# A nanobody against the helices of a spore coat protein

The target was a spore coat protein from Bacillales: MAKQLATHEMLEVHELLTFKTSCVTKAVAMRELVKDDKLRQIMDEDVQDSIKAIEDLKSILEKQK

The starting binder was a 121-residue nanobody: QVQLVETGGGLVQPGGSLRLSCTASGFTSDFYKDNWVRQAPGKGLEWLSSILSIEGATTYADSVKGRFTISRDNAKNTLYLQMNSLQPDDTAVYFCARLDLSSRYRPRLYWGQGTQVTVSS

A model of the two together, with the target as the first chain:
């Protein structure tokens, strides 16, 4: 049950992966321009959370193949 | 030592086409997102298109959708941007950029040095 997704659910995972990787790309680029240490730390934590989610989504896709 | 090198820029007439290439070397990961970004004279960066290394999912900015096509040749480790129907306001320096997604450490966005595209009659 938890291991297999319907076609619609697979498409949603692909869309979410595309969205999150685009958001991280822009966040990393913007972070390089930020000088304030507190804001940089907040952005680093957000990027790290997003990377974890991306890894989980990738893992879901790998299990369907 | 990782490196991204853009080629293929140049001068074209309005309505013309160009294909840009970005060759990657030194990268060891197969999970990344490649991007084309441009900077017009006196302007900020504009994100144009991206492609995810797995599944090949692509995205495009509205300003270039239908005219530009991103693609990859994995055997050559080369990213392409096919640009059609070019207009003077497409004049810019075009950069490729790679976000390495394989590391739990601080992810890095790597940039090429850029290639100039000039659209003028």
């Amino acid at each position: 049950m938890a291991k297999q997704l319907a076609t619609h659910e697979m498409l949603e995972v692909h869309e979410l992966l595309t969205f999150k990787t685009s958001c991280v790309t822009k966040a990393v680029a913007m972070r390089e321009l930020v000088k304030d240490d507190k804001l940089r730390q907040i952005m680093d934590e957000d990027v790290q959370d997003s990377i974890k989610a991306i890894e989980d989504l990738k893992s879901i896709l790998e299990k369907q193949k | 030592q990782v490196q991204l090198v853009e080629t293929g820029g140049g001068l074209v007439q309005p309505g013309g086409s160009l294909r840009l290439s970005c060759t990657a070397s030194g990268f060891t990961s197969d999970f990344y997102k490649d991007n084309w970004v441009r900077q017009a004279p006196g302007k900020g960066l504009e994100w144009l298109s991206s492609i995810l290394s797995i599944e090949g999912a692509t995205t495009y900015a509205d300003s270039v959708k239908g005219r530009f096509t991103i693609s990859r040749d994995n055997a050559k480790n080369t990213l392409y941007l096919q640009m059609n129907s070019l207009q003077p306001d497409d004049t810019a320096v075009y950069f490729c950029a790679r976000l390495d997604l394989s590391s739990r450490y601080r992810p890095r966005l790597y940039w090429g040095q850029g290639t100039q595209v000039t659209v003028s009659s």

Residues were numbered sequentially along each chain, without an antibody scheme. The site was helical, with target Leu17, Thr21, Val24, Thr25, Val28 and Ala29 along one stretch and Val47, Ile51, Ile54 and Lys58 along another. All structures and binding outcomes were computed, and none was measured. Each variant was compared with the parent sequence, meaning the best design up to that point.

## CDR1 and CDR3 across the helices

Together, p.Lys33Ser and p.Arg106Leu made for a worse predicted binder. Binder Lys33 had hydrogen-bonded to target Thr21, Ser22 and the Thr18 backbone, whereas the short serine bonded only to Thr25. Binder Leu106 met target Asp44, while binder Arg104 lost its backbone hydrogen bond to target Gln48. Losing the lysine's network was a plausible cause, though not an isolated one.

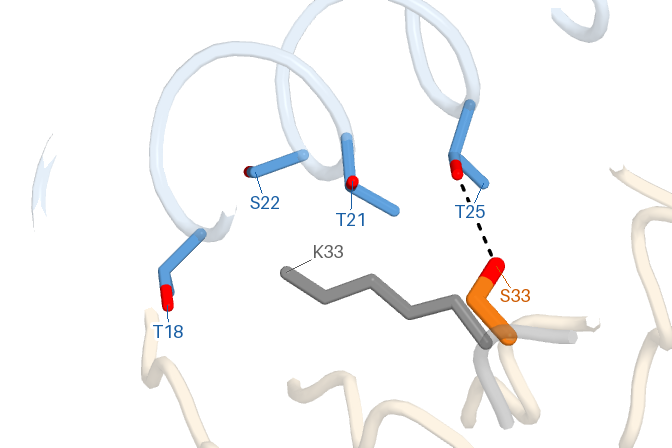
The p.Lys33Ser change, old side chain gray and new orange, with target Thr18, Thr21, Ser22 and Thr25 in blue. Only one of the repeated predictions is pictured each time, with dashes for its possible hydrogen bonds; the text follows the consensus of the predictions, so the two can differ.

Benchmarked against the parent sequence, the variant with p.Arg104Thr and p.Tyr105Leu ranked about equally for predicted binding. These CDR3 positions gave up backbone hydrogen bonds to target Gln48, a salt bridge to target Glu55 and most of their packing. Either those contacts mattered little, or removing a positive charge near target Lys52 compensated.

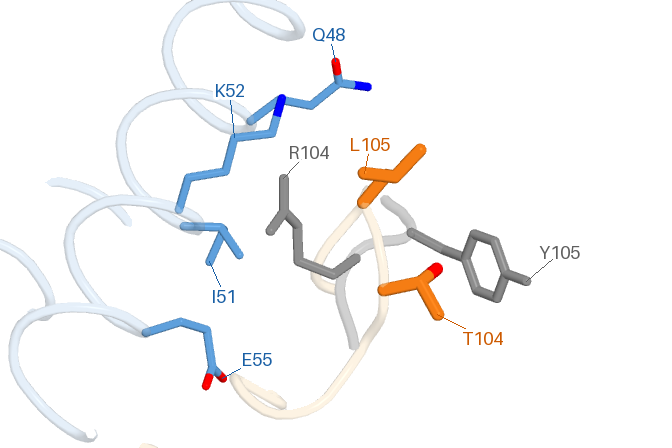
The p.Arg104Thr and p.Tyr105Leu changes with target Gln48, Ile51, Lys52 and Glu55.

The variant with p.Phe31Lys and p.Lys33Thr showed greatly reduced predicted binding. In CDR1, Phe31 had rested on target Ile54 and Lys58. The variant could not be placed reliably, so the cost of removing both the ring and the hydrogen-bonding lysine could not be traced to particular contacts.

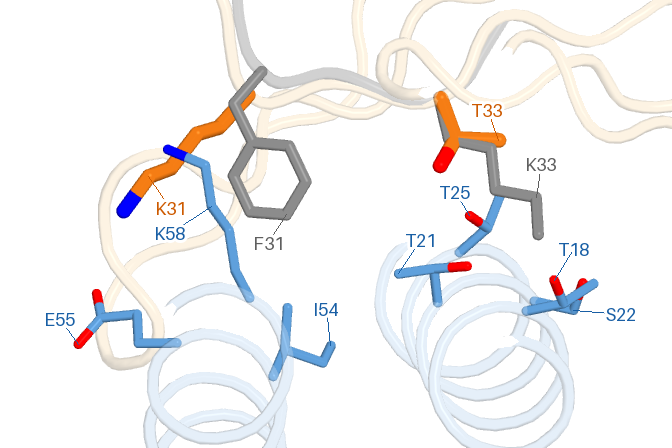
The p.Phe31Lys and p.Lys33Thr changes overlaid on the parent pose, with target Thr21, Ser22, Ile54 and Lys58.

On its own, p.Leu99Tyr made for a far worse predicted binder. Binder Leu99 had nestled against target Val24, Thr25 and Val28, and with tyrosine no dependable complex emerged. The larger, polar-tipped ring probably did not fit this mostly aliphatic patch.

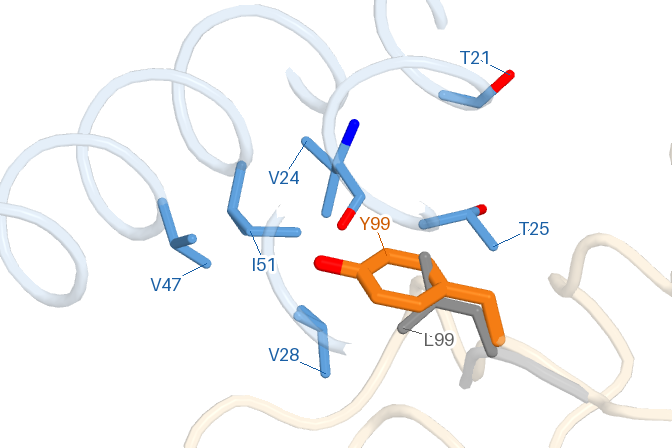
The p.Leu99Tyr change overlaid on the parent pose, with target Val24, Thr25 and Val28.

The variant with p.Phe31His and p.Leu109Ile ranked far below the parent sequence for predicted binding, and its position on the target was uncertain. Histidine offered target Ile54 a more polar ring, while isoleucine moved the branch point of the side chain facing target Ala29. Either could have been responsible.

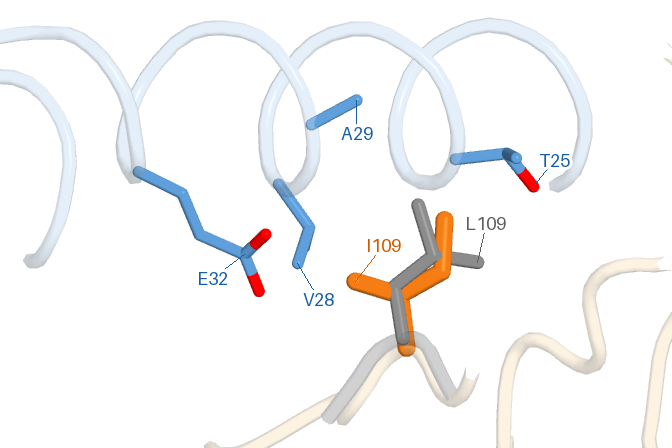
The p.Leu109Ile change overlaid on the parent pose, with target Thr25, Val28, Ala29 and Glu32.

The variant with p.Phe31Tyr and p.Leu101Ile showed sharply reduced modelled binding and no convincing bound arrangement. Binder Leu101 had lain against target Thr21. Both changes were chemically modest, suggesting that at least one position was sensitive to exact shape or polarity.

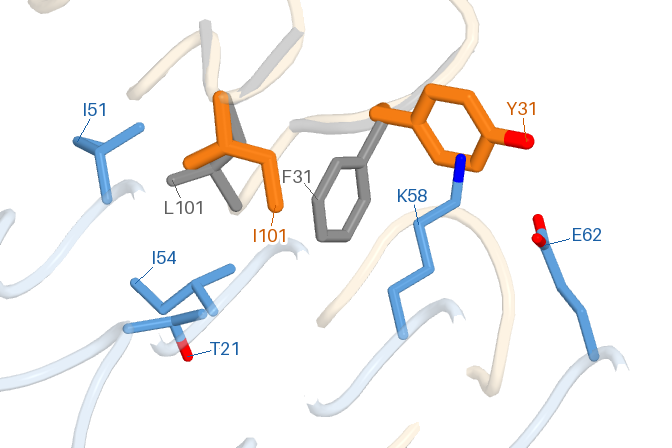
The p.Phe31Tyr and p.Leu101Ile changes overlaid on the parent pose, with target Thr21, Ile54 and Lys58.

## The C-terminal side of CDR3

Against the target, p.Leu109Met made for a worse predicted binder. Methionine contacted target Thr25 instead of Ala29, binder framework Trp47 lost its packing on both, and binder Glu55 lost its salt bridge to target Lys65. Leucine may have helped keep the tryptophan seated.

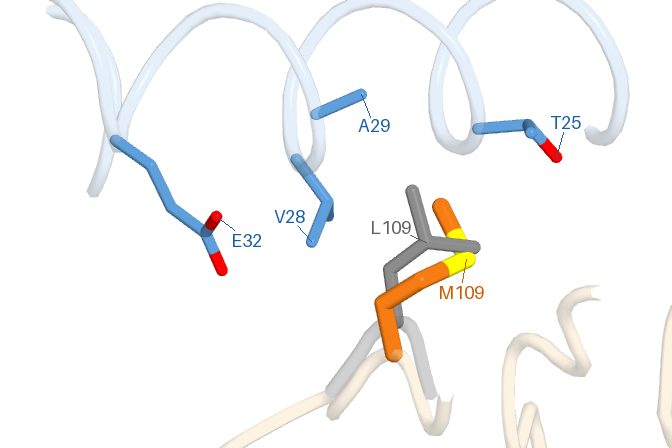
The p.Leu109Met change with target Thr25, Val28, Ala29 and Glu32.

Compared with the parent sequence, p.Arg106Phe ranked higher for predicted binding and was carried forward. Neither side chain held a consistent target contact in this comparison, so the contacts left the gain unexplained.

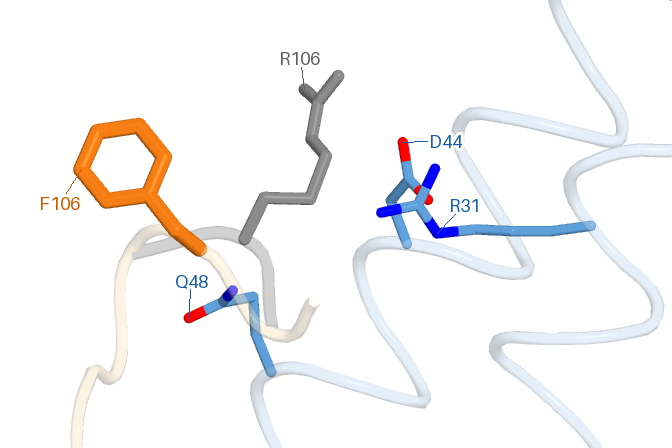
The p.Arg106Phe change with target Arg31, Asp44 and Gln48.

## CDR2 and the neighbouring loops

The variant with p.Ala57Tyr and p.Leu99Phe showed much weaker predicted binding and no trustworthy placement. Binder Ala57 had only grazed target Thr18. Failure with a second aromatic at binder position 99 pointed to bulk more than to tyrosine's hydroxyl, although the paired change clouded this.

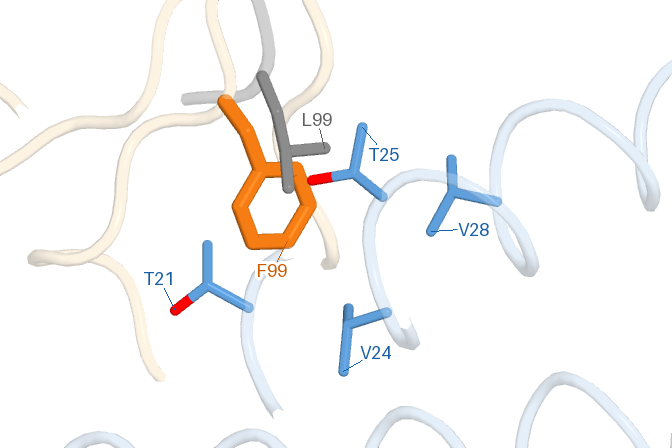
The p.Leu99Phe change with target Thr21, Val24, Thr25 and Val28.

Combining p.Phe31Pro and p.Asn35Tyr made for a far worse predicted binder, without a well-defined complex. Proline removed the aromatic ring and could have distorted CDR1. Tyrosine may also have been crowded where binder Asn35 had lightly met target Thr25.

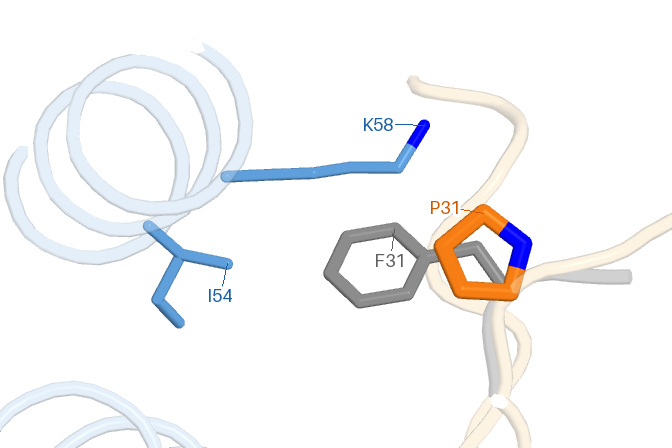
The p.Phe31Pro change overlaid on the parent pose, with target Ile54 and Lys58.

The variant with p.Glu55Trp and p.Pro107Lys ranked far lower than the parent sequence for computed binding. Binder Trp55 kept the contact with target His14, and binder Ala57 gained one with Thr18. At binder position 107, lysine lay against target Ile51, whereas proline had met Val47. Replacing a rigid ring with a flexible, charged chain beside hydrophobic residues was plausibly costly, but the contacts did not settle the cause.

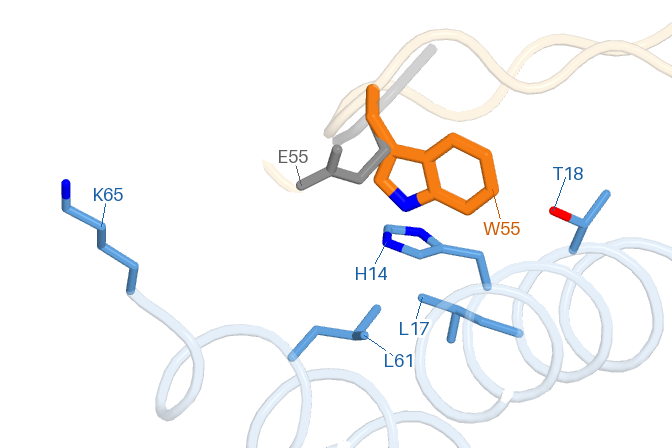
The p.Glu55Trp change with target His14, Leu17, Leu61 and Lys65.

The variant with p.Ser53Asp and p.Ala57Leu showed improved predicted binding, and both changes were kept. Binder Leu57 reached target His14, where alanine had merely brushed Thr18. Binder position 53 made no lasting contact before or after. Added nonpolar packing was the visible explanation, though an indirect contribution from aspartate remained possible.

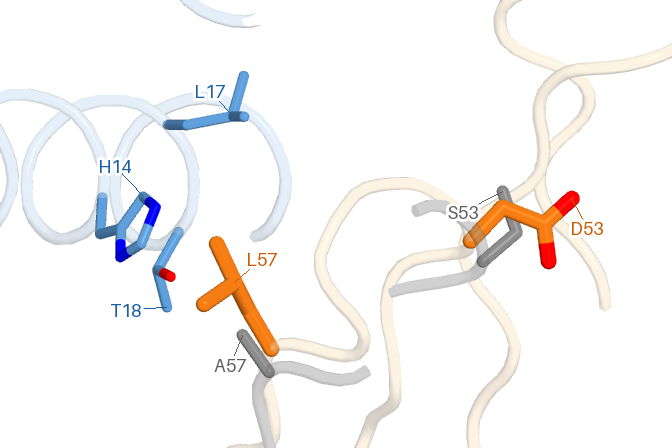
The p.Ser53Asp and p.Ala57Leu changes with target His14, Leu17 and Thr18.

Together, p.Thr59Lys and p.Leu109Tyr made for a much worse predicted binder that could not be confidently positioned. Binder Thr59 had skimmed target Thr18 and Ser22, and binder Leu109 had covered Ala29. Either larger side chain might have crowded the helix.

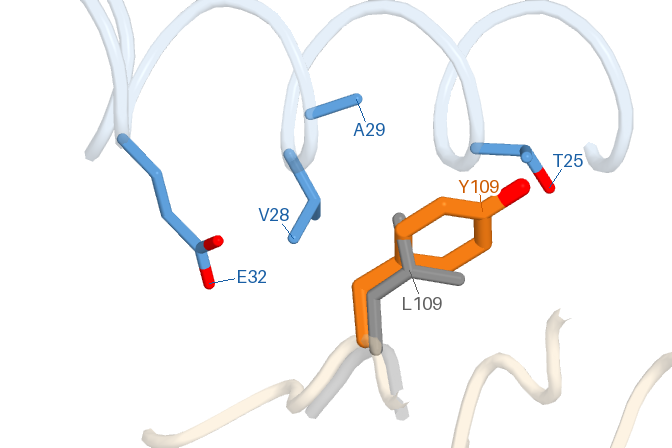
The p.Leu109Tyr change with target Thr25, Val28, Ala29 and Glu32.

## CDR3 and the flanks of the site

Benchmarked against the parent sequence, p.Ile54Trp with p.Phe106Ile ranked lower for predicted binding. Binder Trp54 added target Leu17 and Glu62 to existing contacts with Lys58 and Leu61, and salt bridges formed elsewhere. Binder Phe106 by now lay against target Arg31, Asp44 and Val47; isoleucine exchanged Arg31 for Gln48, and binder Pro107 lost target Val24. A flat ring may have suited the arginine better, although the tryptophan could also have been at fault.

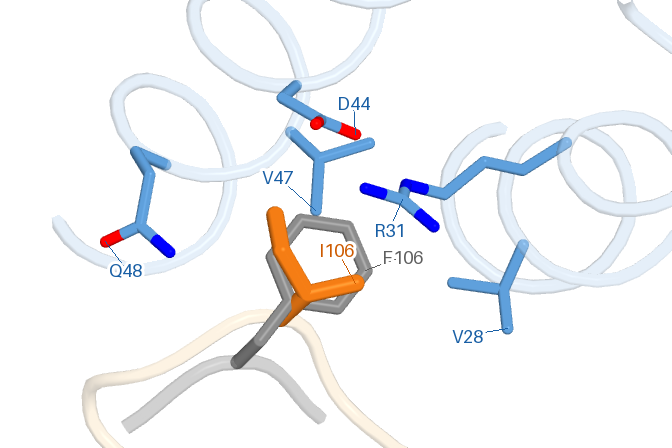
The p.Phe106Ile change with target Arg31, Asp44, Val47 and Gln48.

The variant with p.Phe31Gln and p.Leu99Trp showed greatly reduced predicted binding, with no reliable bound structure. It swapped the ring facing target Ile54 for a polar amide and enlarged the residue facing target Val24 and Val28, consistent with earlier losses involving both positions.

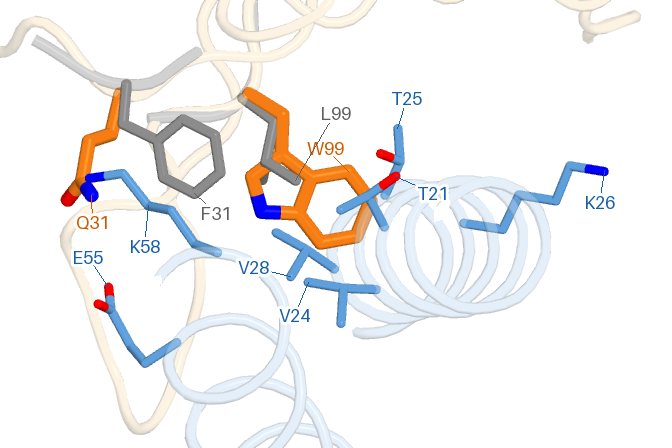
The p.Phe31Gln and p.Leu99Trp changes overlaid on the parent pose, with target Val24, Thr25, Val28 and Lys58.

Pairing p.Tyr105His with p.Arg108Glu made for a better predicted binder, which became the parent sequence. Neither original residue had engaged the target steadily. Binder His105 only grazed target Gln48 and binder Glu108 stayed free, so contacts did not explain the gain. Altered loop conformation or charge was a possibility.

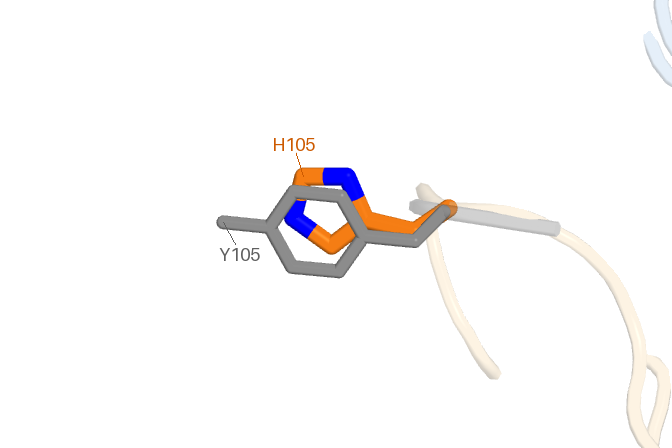
The p.Tyr105His change, with no target residue near enough to draw.

The p.Ser103Leu variant ranked about level with the parent sequence for predicted binding and was not kept. Neither residue maintained contact with the target, so the extra hydrophobic surface apparently found no partner.

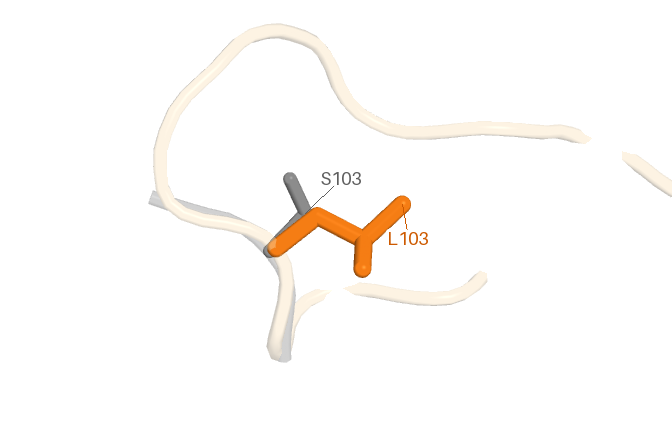
The p.Ser103Leu change, with no target residue within drawing range.

## The whole interface

The best design carried p.Ser53Asp, p.Ala57Leu, p.Tyr105His, p.Arg106Phe and p.Arg108Glu: QVQLVETGGGLVQPGGSLRLSCTASGFTSDFYKDNWVRQAPGKGLEWLSSILDIEGLTTYADSVKGRFTISRDNAKNTLYLQMNSLQPDDTAVYFCARLDLSSRHFPELYWGQGTQVTVSS

It ranked far above the start for predicted binding, with moderate confidence in the modelled interface.

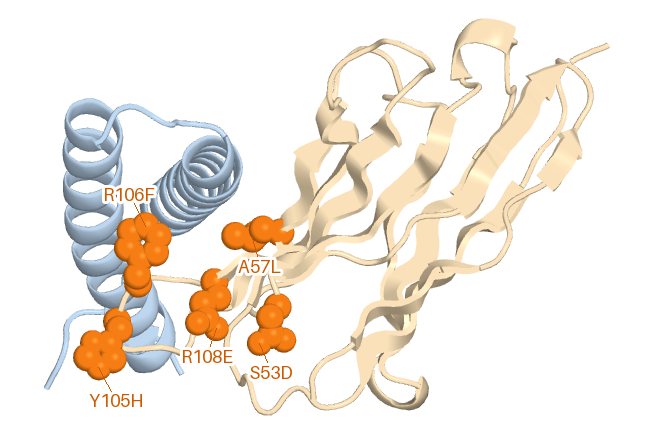
The final complex, target pale blue and binder pale orange, with changed side chains as orange spheres.

The predictions favored keeping the binder's central contacts: Lys33 hydrogen-bonding around target Thr21, Trp47 and Leu109 against target Ala29, and Leu99 against target Val24, Thr25 and Val28. Single changes supported leucine at 99 and 109, while Trp47 was never varied. The case for binder Lys33, aromatic Phe31, aliphatic Leu101 and rigid Pro107 rested on paired changes.

Around that centre, they favored phenylalanine at binder position 106, finally lying against target Val28, Arg31, Asp44 and Val47. Binder Leu57, against target His14 and Leu17, was favored together with Asp53, as was the binder pair His105 and Glu108. They disfavored aromatics at binder position 99 and every variant that replaced Phe31, Lys33 or Leu109. Extra contacts or salt bridges alone did not ensure better predicted binding.